The target is a STAS domain-containing protein.

Target sequence: MSSGAPAGHPHVDTSQPLVMSLPAGPTREEVARLCAELAAAPPGEVRCRIDPHADGLAAVDALARLALAARRRGHRLTFHGAGPGLTALLRLTGLDEVL

Starting nanobody, numbered sequentially along its chain: EVQLLESGGGEVQPGGSLRLSCAASGFTFSDYLMSWYRQAPGKQREWVSTIKLGGRTYYAESVKGRFTISRDNAKNTLYLQMSSLRAEDTAVYYCAAGNSFAVNVTEPRESDMDYWGQGTLVTVKP

Co-folded model of the target and the binder:
């Protein structure tokens, strides 16, 4: 009988992706809270849903801050649902190449 | 309706070349990163190459230096030029498109792809 595990099951970590959302017009405080959530979570897969109306340099800055926080913690972070305006801005700034 | 239609597969001798194409419709092609994947008989599908929105390209180590990914946004078409083909390159090749951005990874996961083609068979005869 295996020691340390009742019922004979191996210890299986079936982590589910952490899901978070970036609102349109994110404030500094909202981004800081999301970054803190990344720092507190064990390294793993994170999916960030982008509000389709998120646009402009505030959104670009938020993506960059979240990506940095994820890099420091070792997360695999993906961004989903960027609208065409934000996508175009990421291409113009070159951030689509580094994110 | 989104469609990705691969073509250009066929039989080739070792050391030969093939050019795959993927015709895209139903979405704004230039806003998507485009990838090739392949699945050999009895194996899991594996990543081959990616071209990002700005044109930067990435390759699996097993194909680096032999395969070249490219895109023509005016024609909504993705390409894979394959050269120096080997028996282990025999597989069904799939075109995939994603509007997601991964951080801290060298290759996109299959789950990051929004759209998939039906595949084109490449056979490298021994």
């Amino acid at each position: 009988m295996s020691s340390g595990a009742p019922a004979g099951h191996p210890h299986v970590d079936t982590s589910q992706p952490l899901v978070m959302s970036l609102p349109a017009g994110p404030t500094r405080e909202e981004v800081a809270r999301l970054c803190a959530e990344l720092a507190a979570a064990p390294p793993g897969e994170v999916r960030c849903r982008i509000d389709p109306h998120a646009d402009g340099l505030a959104a670009v800055d938020a993506l960059a801050r979240l990506a940095l926080a994820a890099r420091r913690r070792g997360h695999r972070l993906t961004f989903h649902g960027a609208g065409p305006g934000l996508t175009a801005l990421l291409r113009l700034t070159g951030l689509d190449e580094v994110l | 309706e989104v469609q990705l239609l691969e073509s250009g597969g066929g039989e080739v001798q070792p050391g030969g070349s093939l050019r795959l194409s993927c015709a895209a419709s139903g979405f704004t092609f230039s806003d998507y990163l485009m990838s090739w994947y392949r699945q050999a008989p009895g194996k899991q599908r594996e990543w081959v190459s990616t071209i990002k929105l700005g044109g930067r390209t990435y390759y699996a180590e097993s194909v680096k230096g032999r395969f070249t990914i490219s895109r023509d946004n005016a024609k909504n078409t993705l390409y894979l030029q394959m050269s120096s083909l080997r028996a282990e390159d025999t597989a069904v090749y799939y075109c995939a498109a994603g509007n997601s951005f991964a951080v801290n990874v060298t290759e996109p996961r299959e789950s990051d792809m929004d759209y998939w083609g039906q595949g084109t068979l490449v056979t490298v005869k021994p």

All structures and binding outcomes here are computed predictions, and none comes from an experiment.

## F101L

The binder's Phe101, in the CDR3 loop, forms a backbone hydrogen bond with target Phe79 and packs against Phe79, Leu90 and Leu99. Can you tell whether F101L damages this interface?

It likely doesn't: predicted binding holds, and the starting design remains the current lead. Leu101 keeps both interactions with Phe79 but loses the two leucines, and binder Asp112 loses its salt bridge to target Arg76. A smaller hydrophobic side chain seems to be enough here.

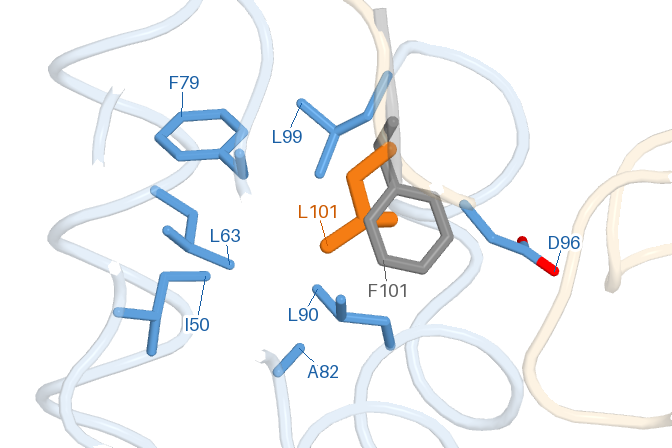
F101L near target Phe79, Leu90 and Leu99, with the old side chain gray, the new one orange and target residues blue. The close-ups each come from a single predicted structure, whose polar contacts are dashed; the text follows the consensus of the predictions, so the two can differ.

## D112S

The binder's Asp112 pairs with target Arg76. True or false: the D112S mutant and the current lead are predicted to bind about equally?

False; the mutant is predicted to bind worse, and it finds no reliable placement on the target. An acid may be useful beside this arginine-rich surface, though that one salt bridge can't be the whole explanation, since F101L loses it harmlessly.

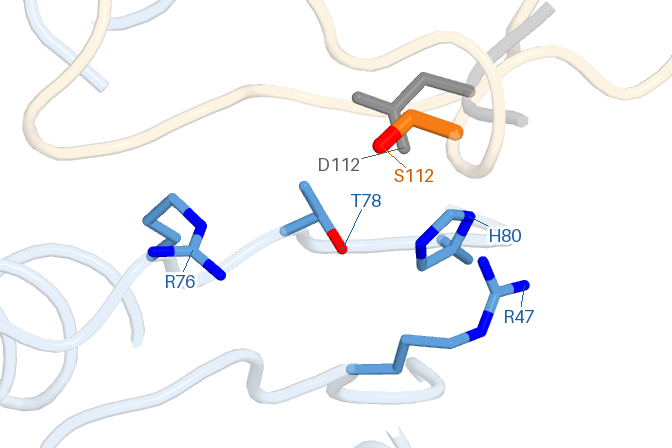
D112S beside target Arg47, Arg76, Thr78 and His80.

## V103W

The binder's Val103 touches target Ala67, Leu77, Phe79 and Leu99, and its backbone hydrogen-bonds to that of Leu77. Would ordering V103W give us a better binder?

No, we should expect an equivalent one. Trp103 reaches target Leu63 but gives up Leu77, hydrogen bond included, while binder Asn104 leaves target Arg71. The large ring's new packing may just offset those losses.

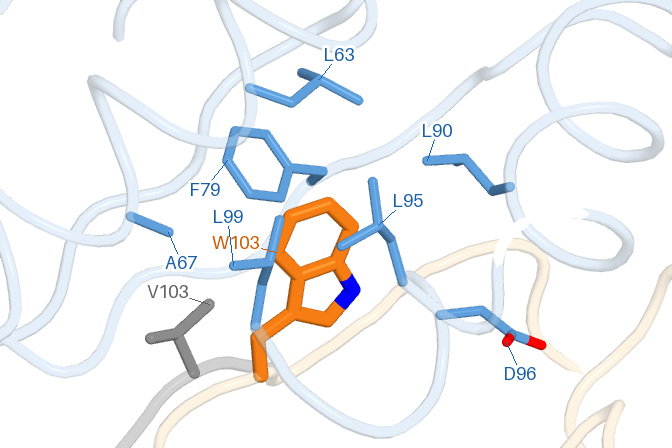
V103W among target Leu63, Ala67, Phe79 and Leu99.

## V105D

The binder's Val105 rests against target Arg76. Does putting a charge here, with V105D, harm the interface?

No, modelled binding holds. Asp105 still lies against Arg76 and adds a salt bridge to it. An exposed charge pair often barely repays the cost of shedding water, which may be why nothing is gained. The swap is not kept.

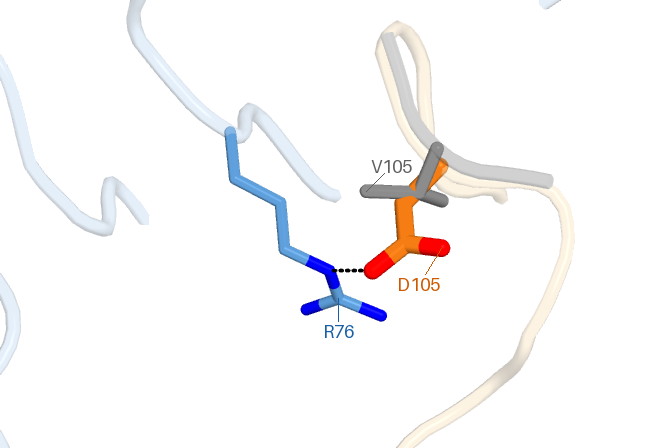
V105D next to target Arg76.

## N104F

The binder's Asn104 leans on target Arg71 and hydrogen-bonds to the backbone of His75. Suppose I claim that N104F leaves predicted binding about the same. Is that true?

It is false; the mutant is computed to bind worse. Its position on the target is uncertain, so we have no new contacts to read. Perhaps a rigid ring fits poorly where a small amide sits.

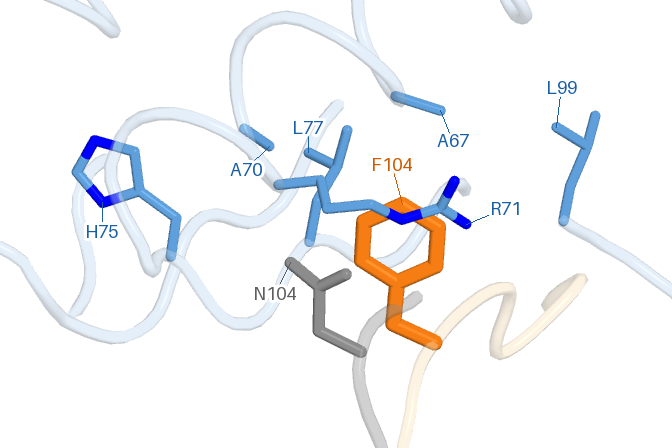
N104F with target Ala67, Arg71, His75 and Leu77.

## S100P

The binder's Ser100 lies against target His80. Would S100P be worth ordering?

No, it is predicted to be a worse binder, and no dependable bound arrangement emerges. Proline restricts the backbone, so it may distort the loop just before binder Phe101 pairs with the target's strand.

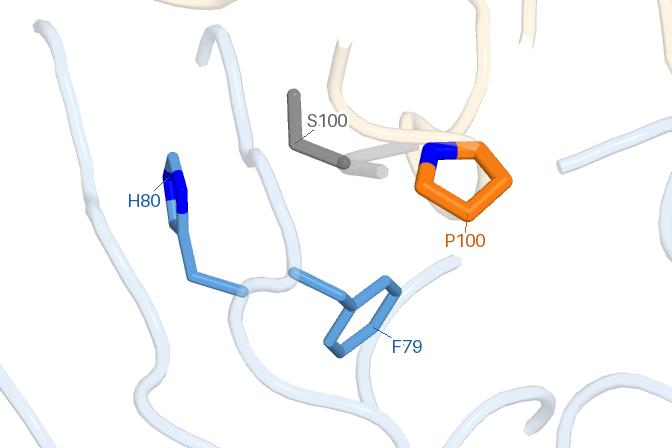
S100P near target Phe79 and His80, with the mutant laid onto the earlier design's pose.

## F101H

Recall that binder Phe101 sits among target Phe79, Leu90 and Leu99. Does exchanging one ring for another, with F101H, damage the interface?

Yes, predicted binding suffers, and the mutant cannot be placed with confidence. Leucine is tolerated here and the more polar histidine is not, which suggests that this patch cares more about hydrophobicity than about having a ring.

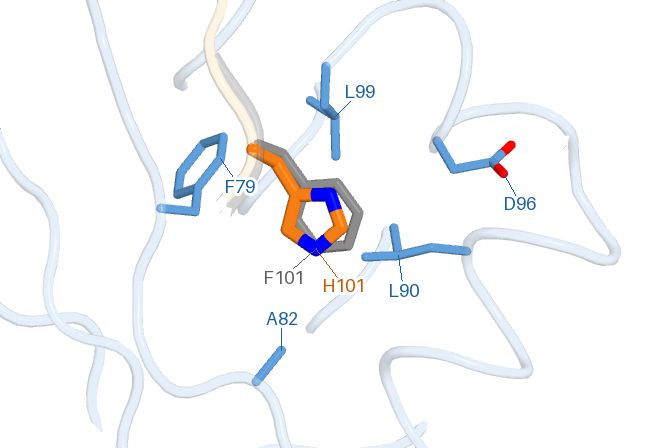
F101H among target Phe79, Leu90 and Leu99.

## K52T

In CDR2, the binder's Lys52 donates a hydrogen bond to the backbone of target Leu99. True or false: K52T matches the current lead in predicted binding?

False; it is expected to bind worse, and how it would dock is unclear. Threonine can also donate a hydrogen bond, but it is probably too short to reach, and it lacks lysine's positive charge.

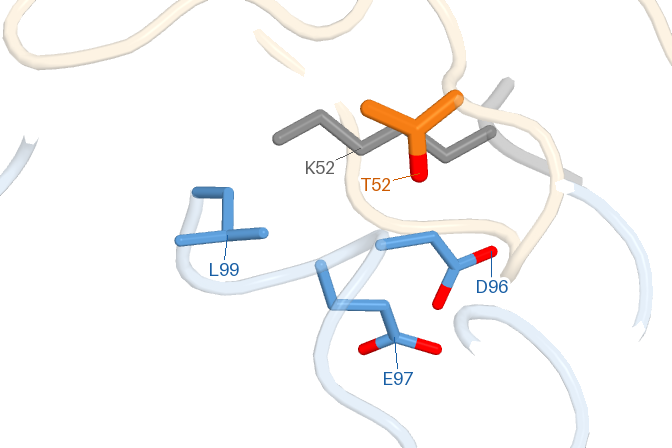
K52T near target Asp96, Glu97 and Leu99.

## K52E

K52E reverses the charge of that same binder lysine, the partner of target Leu99. Would ordering it get us a better binder?

No, the prediction is a worse one, again without a trustworthy pose. Glutamate cannot donate the hydrogen bond and may be repelled by target Asp96 and Glu97. Both swaps fit a preference for a long, positive side chain here.

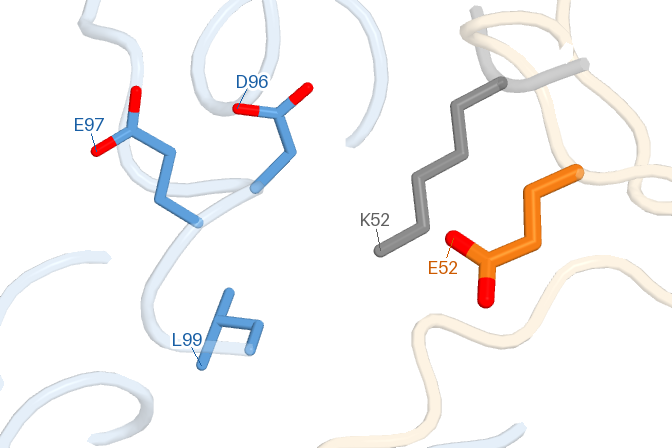
K52E near target Asp96, Glu97 and Leu99.

## N104Q

N104Q adds one carbon to binder Asn104, which contacts target Arg71 and the His75 backbone. Can you tell whether this hurts the interface?

Apparently not; computed binding holds, and we stay with the starting design. Gln104 keeps the contact with Arg71 but drops the hydrogen bond. In this design, at least, a flexible, neutral amide seems able to manage without that bond.

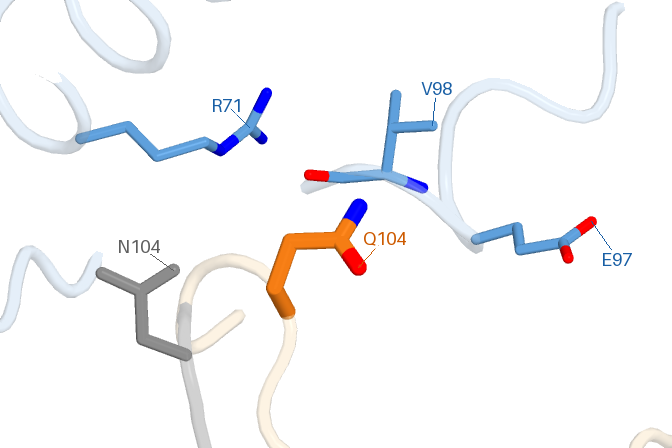
N104Q with target Arg71, Glu97 and Val98, the old binder laid onto the new pose.

## S100L

The binder's Ser100 touches only target His80. Here is a claim: S100L and the current lead are predicted to bind about equally. True or false?

False; the mutant is predicted to bind far better, and it becomes the current lead. Leu100 covers both Thr78 and His80, whose side chains lie on the same face of a target strand. Burying that surface is the likely source of the gain.

Other contacts shift too. Binder Val103 trades target Leu99 for Arg71, binder Gly54 loses its hydrogen bond to target Asp96, and binder Arg56 leaves target Glu97.

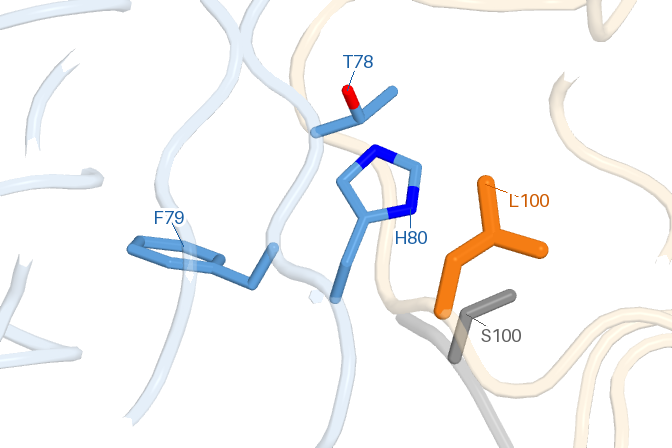
S100L beside target Thr78, Phe79 and His80.

## N104G

With Leu100 in place, binder Asn104 still hydrogen-bonds to the backbone of target His75. Would ordering N104G improve on what we now have?

No, we should expect a far worse binder. Gly104 makes no lasting contact, although binder Glu107 and Ser111 gain hydrogen bonds to target Arg76 and Arg47, respectively. Removing the side chain probably unfastens this part of the loop, and glycine's flexibility may add to the cost.

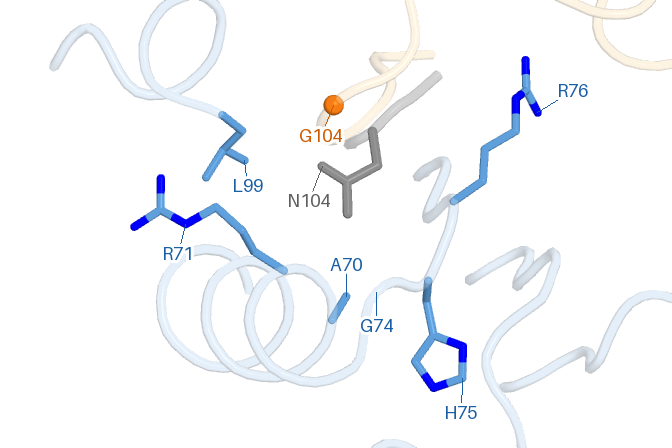
N104G near target Arg71, Gly74, His75 and Arg76.

## N104A

N104A puts a methyl group in place of the binder side chain that bonds to target His75. Does that damage the interface?

Yes, predicted binding suffers greatly. Ala104 only grazes target Arg71 and His75. Binder Val103 picks up target Phe79 and Leu99, and binder Glu107 bonds to target Arg76, without making up the loss. Since alanine is less flexible than glycine, the missing amide looks like the shared cause.

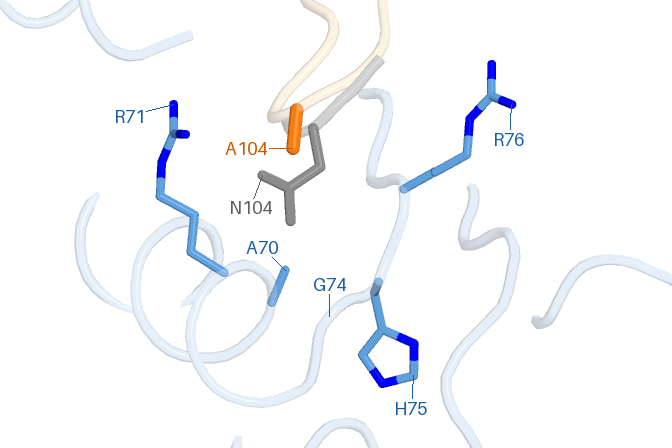
N104A near target Ala70, Arg71 and His75.

## N104R

Now give binder position 104 a long, charged side chain in place of the asparagine that holds target His75. True or false: N104R is predicted to bind about as well as the current lead?

False; it is modelled to bind far worse. Arg104 lies against target Arg71 with no bond to His75. Target Arg76 gains a salt bridge with binder Asp112, but also meets the like-charged binder Arg109. The lost hydrogen bond and the crowding of positive charges may both contribute.

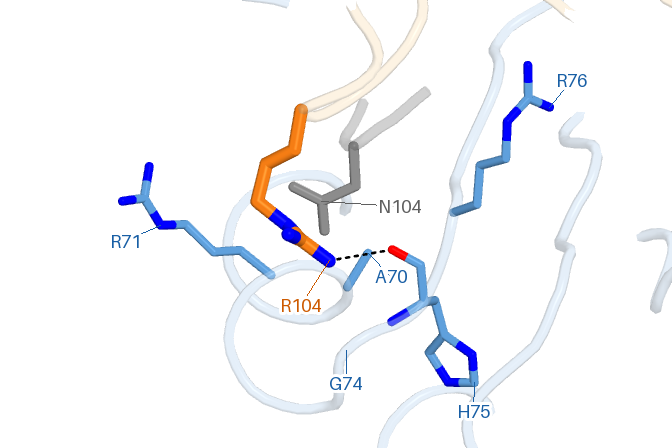
N104R near target Arg71, His75 and Arg76.

## F101L with Leu100

In the current lead, binder Phe101 still bonds to the backbone of target Phe79 and touches Phe79, Leu90 and Leu99. Would ordering F101L give us a better binder this time?

Yes, a far better one by prediction, and this double mutant becomes the current lead. Leu101 keeps all those contacts, including the leucines it misses when its neighbour is Ser100. Binder Ser30 loses a backbone hydrogen bond to target Arg91.

The contacts alone don't explain so large a gain, though Leu100 may seat the loop so that Leu101 fits more snugly. Notice that a swap can be neutral in one design and valuable in another.

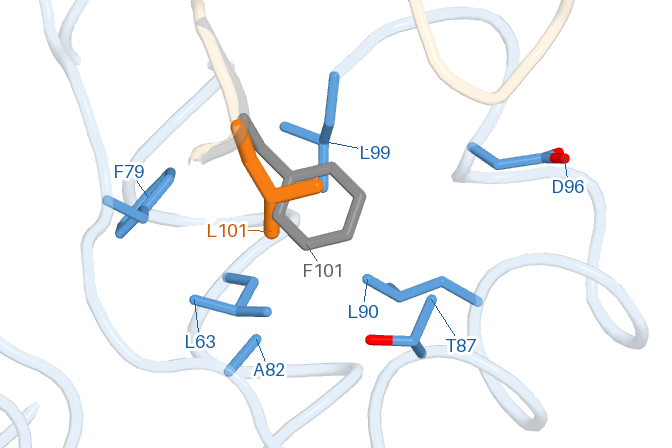
F101L among target Leu63, Phe79, Leu90 and Leu99.

## N99M

The binder's Asn99 hydrogen-bonds to the backbone of target Ala82. Can you say whether N99M harms the interface?

Yes, binding is expected to suffer badly. Met99 only brushes target Phe79, Ala82 and Thr87, while binder Ser30 regains its bond to target Arg91. Methionine's side chain cannot donate a hydrogen bond, so the swap probably exchanges a precise anchor for loose contact.

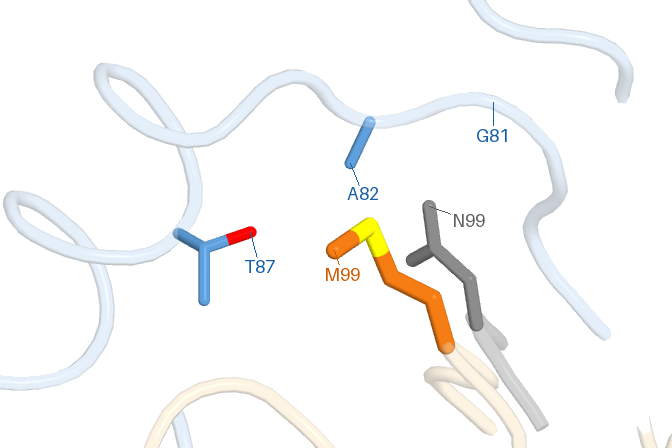
N99M beside target Gly81, Ala82 and Thr87.

## N104Y

The binder's Asn104 now touches target Arg76 as well as bonding to the His75 backbone. Is it true that N104Y leaves predicted binding about where it is?

No, the mutant is computed to bind far worse. Tyr104 bonds to the backbone of target Ala67 instead and rests on Arg71. Binder Gly54, Val103 and Glu107 gain contacts, but Val103 leaves target Arg71 and binder Asn99 loses its bond to target Ala82. The bulky ring seems to shift the loop off its polar anchors.

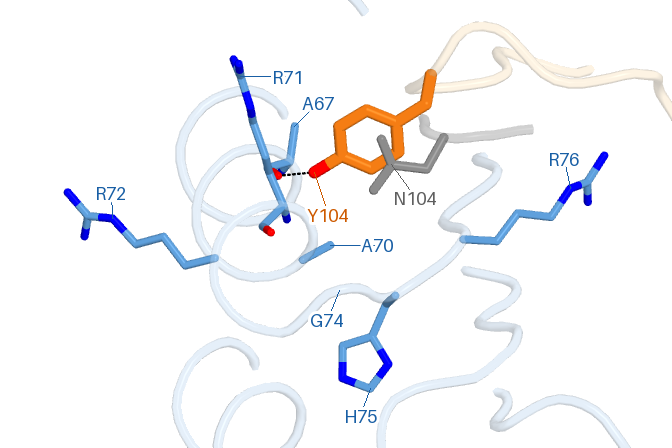
N104Y with target Ala67, Arg71, His75 and Arg76.

## R109K

The binder's Arg109 forms a salt bridge with target Glu45 and sits near the like charge of target Arg47. Would ordering R109K buy us anything?

No, it is predicted to be an equivalent binder, so the current lead stands. Lys109 keeps both the salt bridge and the positive neighbour, while binder Asn104 slips off target Arg76. Either basic side chain appears to serve.

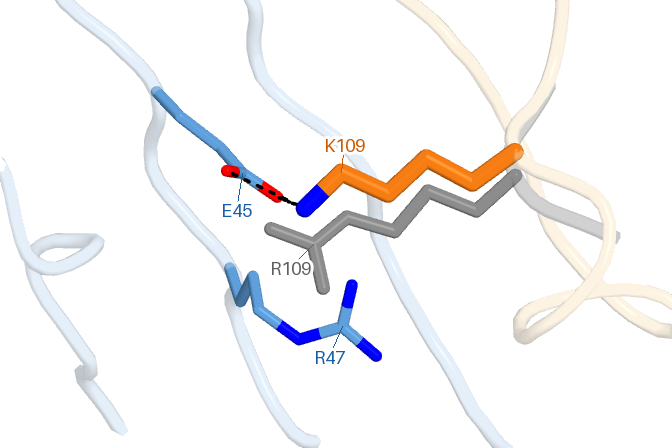
R109K beside target Glu45 and Arg47.

## What does this target want?

The best design carries S100L and F101L. It is predicted to bind far better than the starting nanobody, with a confidently modelled interface.

Final sequence: EVQLLESGGGEVQPGGSLRLSCAASGFTFSDYLMSWYRQAPGKQREWVSTIKLGGRTYYAESVKGRFTISRDNAKNTLYLQMSSLRAEDTAVYYCAAGNLLAVNVTEPRESDMDYWGQGTLVTVKP

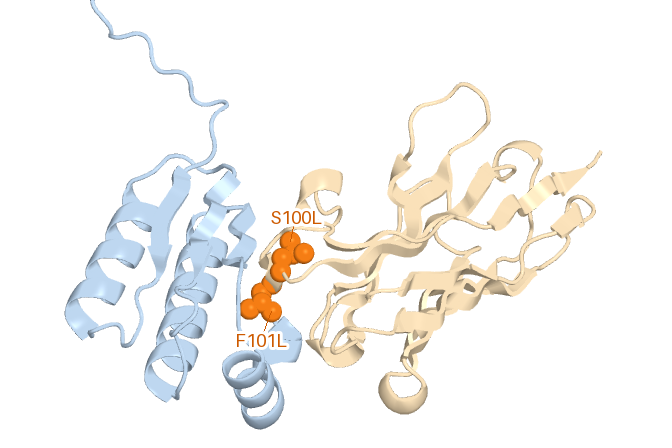
The whole final complex, with the target pale blue, the binder pale orange and the side chains changed by S100L and F101L as orange spheres.

The predictions favor a CDR3 that runs along the target's strand, with binder positions 101 and 103 pairing backbone to backbone with target Phe79 and Leu77. The side chains here should be hydrophobic: leucine at 100 over target Thr78 and His80 and, together with it, leucine at 101 against target Phe79, Leu90 and Leu99. Valine is enough at 103 and 105.

On either side, the predictions favor binder Asn99 and Asn104, whose small amides bond to the target backbone at Ala82 and His75. Glutamine at 104 is tolerated in the starting design but untested alongside Leu100.

Around the edge, they favor complementary charges. These are a basic residue at binder position 109 for target Glu45, and binder Asp112, which ends up paired with target Arg47. Binder Asp31 pairs with target Arg91 but is never varied. Binder Lys52 matters in the starting design, although it is not among the final contacts.

The predictions argue against proline at binder position 100, histidine at 101, methionine at 99, and tiny, aromatic or positive side chains at 104, as well as against giving up the charges at 52 and 112.